The target was a cyclophilin-like domain-containing protein from Eubacteriales.

Target sequence: MPTLCLAVHGAEYPVTLRDSPSTRALVRQLPMTLTLAELNGNEKYARLPEALPTDAIQPGALQTGDLMLYGANCLVLFYQSFPSSYSYTPLGQIEHPDGLASVLGAGSVTVTLSILP

Starting minibinder sequence: MTELQRELVEEALRVLREHPEQEYQALGALRRAVLEGKIDEAEFRELKAYVREEYAEYAEENA

Here is the predicted structure of the unmutated complex.
């Protein structure tokens, strides 16, 4: 699997992707620009232009830097760690998520997703 | 308050009373309702505020 680059406010975050039908489909749509909406100070989300294959699991807890798919087309980036009973298709994890909440800021934020060479 | 909104608030309060230190966990049903398009972000903020107020009253009564 190639490494994903999440770029925001001039910062670049390498994302380790799981090897799955979901992430292979995601990679085929890159590069893309998304405006992530804020939800509750713990996650940001956006609809993808095309649905992805799903294989939802219950992770039990969410971690800062987790990149998940809710349903078939809702990309979710978590920037707090907390217990959860909900199901997601896991996509990847930001390798070095230190300071992610501050970089994303309050409210909506535009990110670019691309393949790192 | 709609029936859906009442159900979401009651679930949040049930979890918050059991895990008062984990508001993110307690608000799970409300957050998922936003992702599913069943409530909007303004409704989410209003219902979260209601949950916080109701929990504060509960905690005072049980102190």

All structures and binding outcomes below were predicted by computation, and none was measured.

Candidate 1, Y24L+K48A, ranked far worse than the starting design, which remained the baseline. Binder Y24 had rested against target N42, Q80 and F82, and binder K48 had hydrogen-bonded to target N40. No reliable complex was predicted, possibly because both the ring and the hydrogen-bond donor were gone.

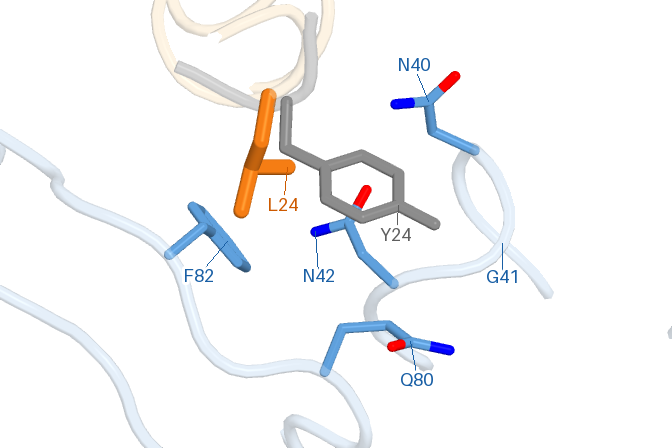
Y24L laid onto the earlier pose, with the old side chain in gray, the new one in orange and target residues including N42, Q80 and F82 in blue. Throughout, dashed lines are the polar contacts of just the one model drawn; a bond that most other predictions lack is treated as absent in the text.

Candidate 2, R31N+R32F+L35H+K48H, came out far behind in the prediction, with no dependable pose. Both arginines, on the binder's second helix, had formed salt bridges with target E43, while neighboring L35 lay against target L39, Y45 and Y70. Removing the charges and putting a polar ring on that hydrophobic patch may both have contributed.

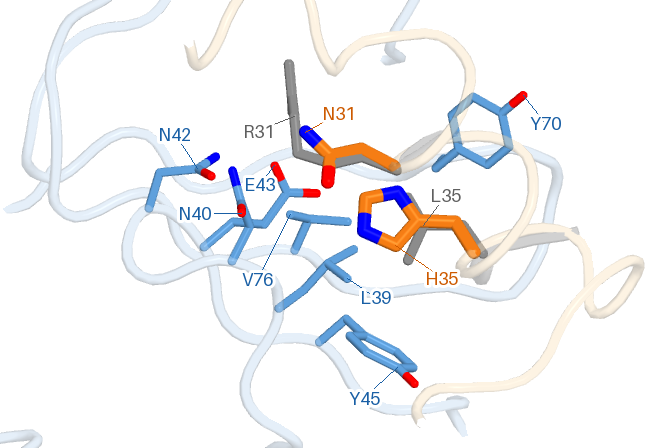
L35H and R31N laid onto the earlier pose, near target L39, E43, Y45 and Y70.

Candidate 3, Y24F+G37D, was predicted to bind more tightly and became the baseline. Binder F24 kept the tyrosine's contacts with target N42, Q80 and F82, suggesting that the hydroxyl was dispensable. In the loop after the second helix, D37 formed a salt bridge with target R47, which glycine had only grazed. Binder R31 also reached target N42. The new charge pair was a plausible source of the gain, although neither substitution was tested alone.

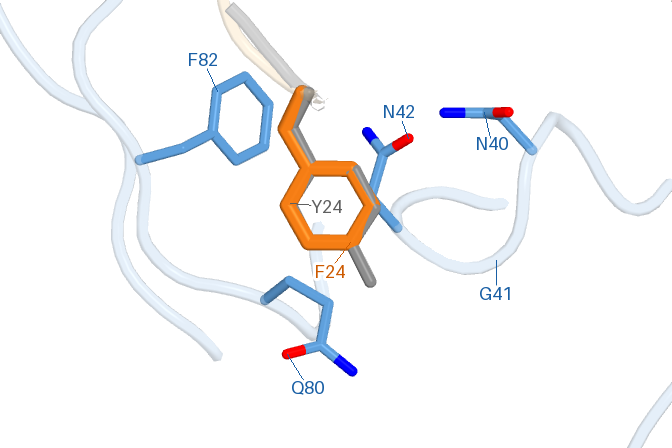
Y24F beside target N42, Q80 and F82.

Candidate 4, F24E+R31L+R32M+L35E, was expected to be a much weaker binder and could not be placed with confidence. It put carboxylates where binder F24 had met target F82 and binder L35 had met target L39, Y45, Y70 and C74. Burying charge against these largely nonpolar surfaces was probably costly, though both arginines were replaced as well.

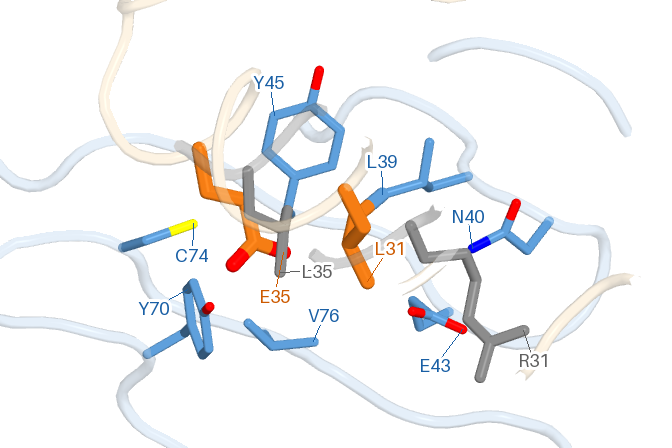
L35E and R31L near target L39, E43, Y45 and Y70.

Candidate 5, G28L+V34I, ranked far worse, and its binding pose was uncertain. Within the second helix, G28 had only brushed target Y86, and V34 had sat against target L39 and Y45. Both substitutions added bulk, which may have kept the helix from lying close to the target.

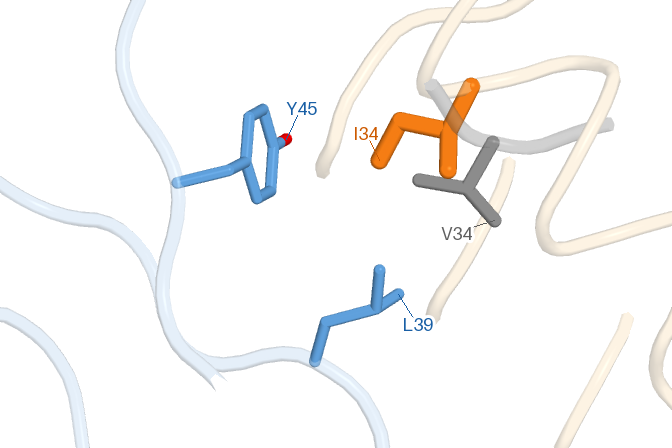
V34I beside target L39 and Y45.

Candidate 6, L35W+E36D+E41D+F44E, was predicted to bind far more weakly, without a credible pose. Binder E36 and E41 had hydrogen-bonded to target Y70 and Y45, respectively, and F44, in the third helix, had touched target N40. The shorter aspartates may have fallen out of reach, while tryptophan may have crowded the space leucine had filled.

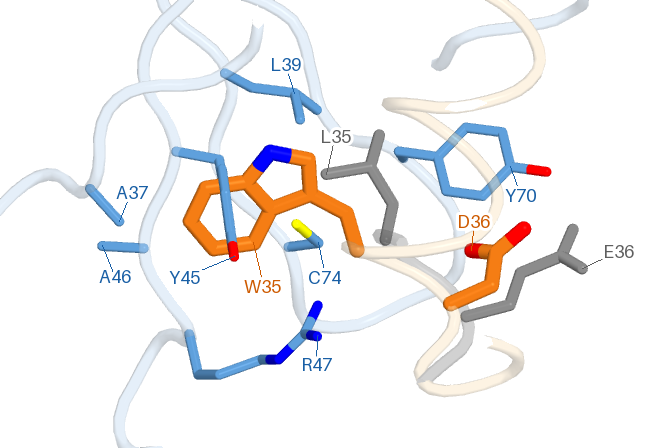
L35W and E36D laid onto the earlier pose, near target L39, Y45, R47 and Y70.

Candidate 7, L27E+G28R+L35M+D37E, fell far behind the baseline in the prediction and yielded no trustworthy complex. The changes at binder positions 35 and 37 preserved hydrophobicity and negative charge, respectively. Suspicion therefore fell more on the charged side chains at 27 and 28, which had previously only skimmed target N40 and Y86.

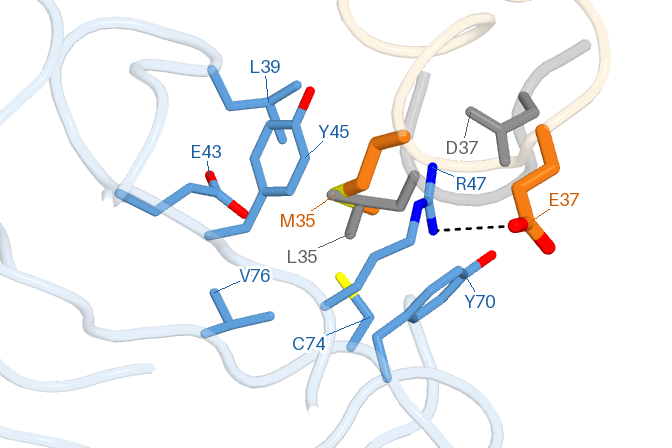
L35M and D37E near target Y45, R47, Y70 and C74.

Candidate 8, E36A+D37G+E41Q+K48H, ranked far worse and had no well-defined pose. It removed the binder groups that had paired with target Y70 and R47 and altered those bonded to target Y45 and N40. The starting design had docked with glycine at 37, so losing that salt bridge seemed an incomplete explanation.

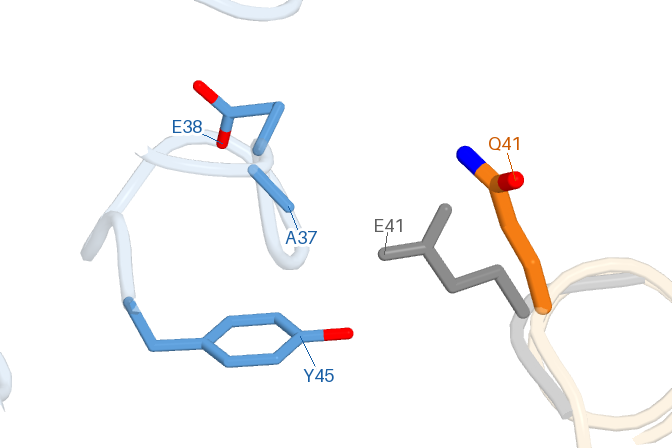
E41Q laid onto the earlier pose, near target A37, E38 and Y45.

Candidate 9, F24Y+E41A, was expected to be a far weaker binder, and its placement was unreliable. Tyrosine at binder position 24 had been accommodated in the starting design. This pointed tentatively to E41A, which removed the third-helix side chain that had hydrogen-bonded to target Y45.

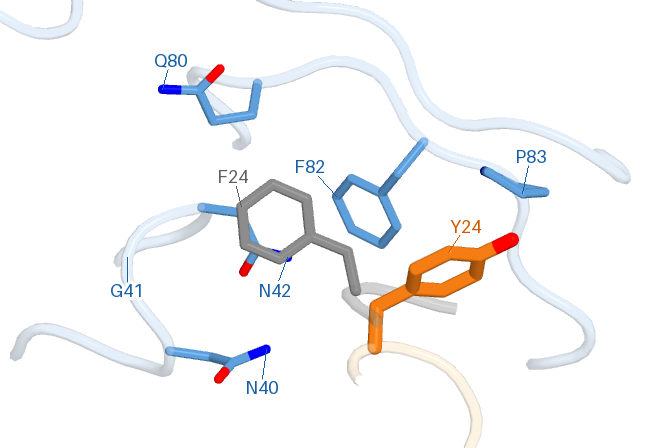
F24Y beside target N42, Q80, F82 and P83.

Candidate 10, L27H+R31K+V34L+L35M, ranked far worse, although a bound pose was obtained. Binder H27 gained contact with target N40, and K31 kept the salt bridge to target E43 but lost N40, N42 and F82. Binder L34 and M35 both bonded to target R47 through their backbones, yet neither retained contact with target L39. Elsewhere, binder K48 gained a bond to the L39 backbone, Q22 and Q25 left target P83, and E41 lost its bond to target Y45. Thinner packing may have outweighed the additions.

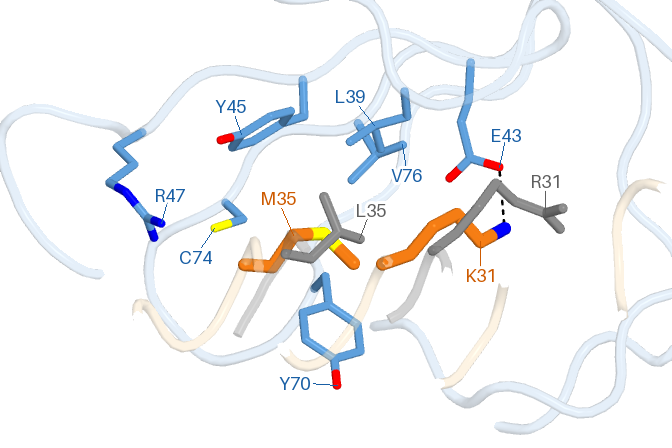
L35M and R31K near target L39, E43, Y45 and Y70.

Candidate 11, Q25M+G28L+R32D+L35D, was predicted to bind much more weakly and gave no convincing pose. Binder Q25 had touched target P83, R32 had lain against target Y70 and Y86, and L35 had covered the hydrophobic patch. Short, charged aspartates were probably poor partners for those surfaces, and leucine again added bulk at position 28.

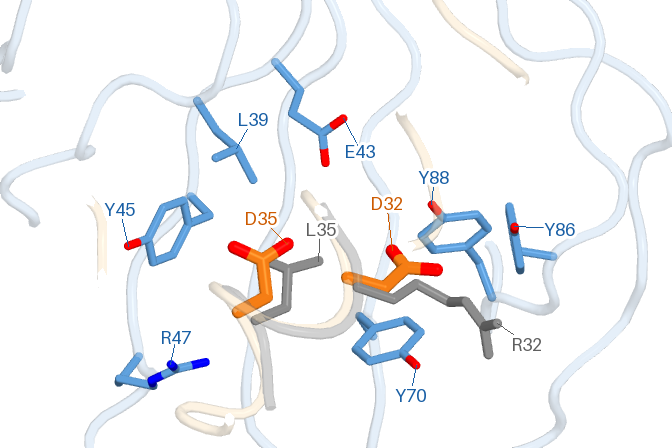
L35D and R32D laid onto the earlier pose, near target E43, Y45, Y70 and Y86.

Candidate 12, Q22M+F24H+R32A+E36L, came out far behind in the prediction, with its pose unresolved. Binder Q22 had contacted target P83 from a loop, and histidine offered target F82 a smaller, more polar ring than F24 had. Alanine and leucine were also unlikely to replace the packing of binder R32 and the hydrogen bond of E36 at target Y70.

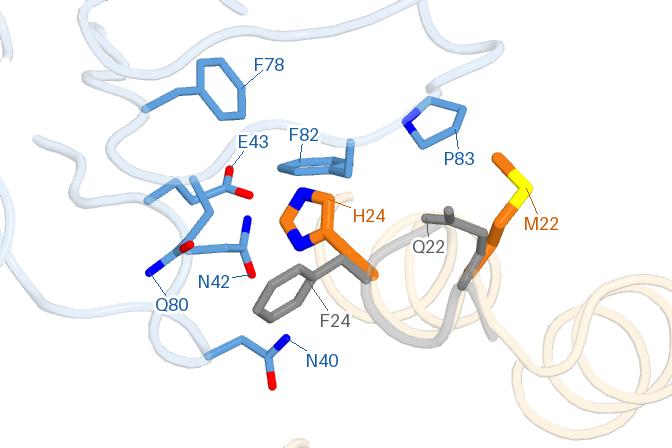
F24H and Q22M laid onto the earlier pose, near target N42, Q80, F82 and P83.

Candidate 13, L27I+G28K+A29M+E36D, ranked far worse and could not be docked reliably. Binder G28 and A29 had sat by target Y86, with A29 hydrogen-bonding to it through the backbone. Long side chains may have obstructed this close approach, while the shorter D36 may have missed target Y70.

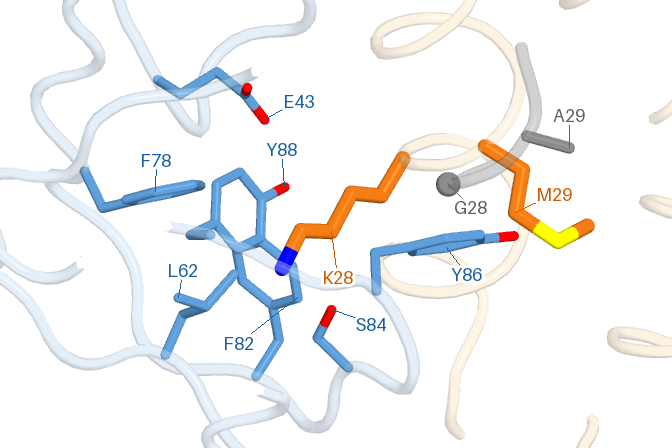
G28K and A29M laid onto the earlier pose, near target F82, S84, Y86 and Y88.

Candidate 14, Q25D+R31V+R32H+L35M, was expected to be a stronger binder and replaced candidate 3 as the baseline. Where binder Q25 had touched only target P83, D25 also met S84 and S85, hydrogen-bonding to the side chain and backbone of S85, as suits a short carboxylate. Binder H32 stayed against target Y70 and Y86 and added a hydrogen bond to Y88. The flexible M35 gave up target L39 but reached V76.

Binder V31 touched only target N40, so the salt bridge to target E43 evidently was not essential, nor was the lost bond from binder E41 to target Y45. Binder F24 and L27 gained packing on target G41 and N40, respectively, and the V34 backbone bonded to target R47. No single substitution could be credited, and L35M had also appeared in candidates that ranked far worse.

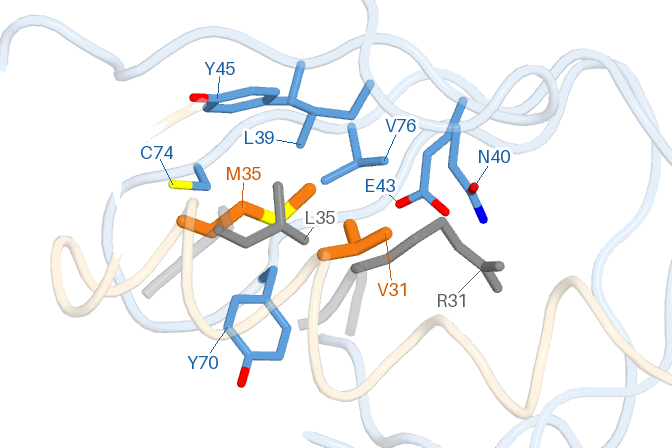
L35M and R31V near target L39, N40, Y45, Y70 and V76.

Candidate 15, D25Y+H32F, was predicted to bind far more weakly than the new baseline. Binder Y25 kept a hydrogen bond to target S85 and reached Y86, but lost P83 and the bond to the S85 backbone. Binder F32 lay against target Y70, Y86 and Y88 but could not hydrogen-bond to Y88. Binder A29 lost its bond to target Y86, while E41 traded packing on target L39 for its earlier bond to Y45. The larger rings apparently did not compensate for the lost polar contacts.

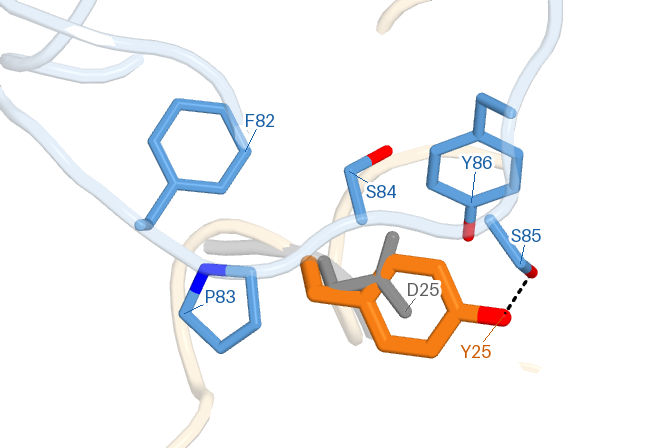
D25Y beside target P83, S84, S85 and Y86.

Candidate 16, D25V+A29Y+H32I+K48Q, ranked far worse. Binder V25 retained only target P83, Y29 lost the backbone bond to target Y86, and I32 kept its packing but not the bond to target Y88. Binder Q48 still bonded to target N40, and binder E41 and R45 gained bonds to target Y45 and the E38 backbone, respectively. However, binder Q22, F24 and V31 lost target P83, G41 and N40, respectively. A looser hold on the target loop carrying S85 and Y88 was the likeliest explanation.

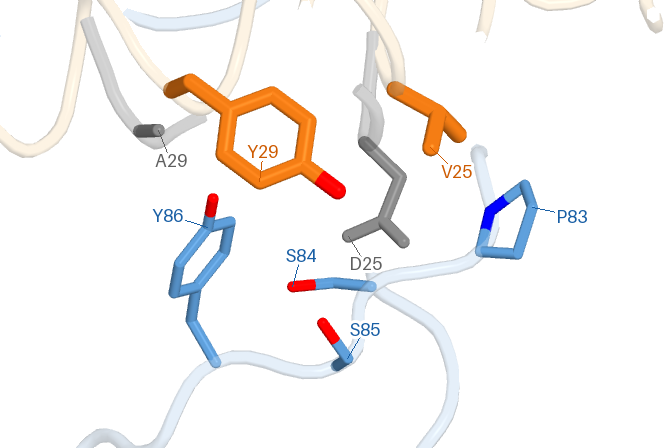
D25V and A29Y beside target P83, S84, S85 and Y86.

Candidate 14 was the best design overall and ranked far better than the start, with a confidently predicted interface. It carried Y24F+Q25D+R31V+R32H+L35M+G37D.

Final sequence: MTELQRELVEEALRVLREHPEQEFDALGALVHAVMEDKIDEAEFRELKAYVREEYAEYAEENA

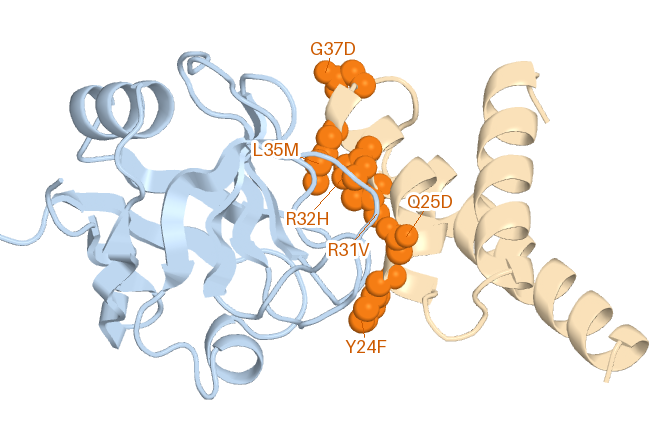
The final complex, with the target in pale blue, the binder in pale orange and side chains that differ from the start as orange spheres.

The predictions favored an interface carried mainly by the binder's second helix. They favored phenylalanine at 24 against target F82, and hydrogen-bonding side chains at 25 and 32, with aspartate facing target S85 and histidine reaching Y88. Small residues at 28 and 29 suited the approach to target Y86. Valine sufficed at 31, while valine at 34 and leucine or methionine at 35 covered the patch around target L39, Y45 and Y70. Glutamate at 36 and aspartate at 37 paired with target Y70 and R47, and binder E41, F44 and K48 added support around target L39 and N40.

The predictions disfavored designs with bulk at 28 or 29, charge or large rings at 35, or nonpolar side chains at 25 and 32. Because every candidate combined substitutions, these preferences remained inferences about individual positions.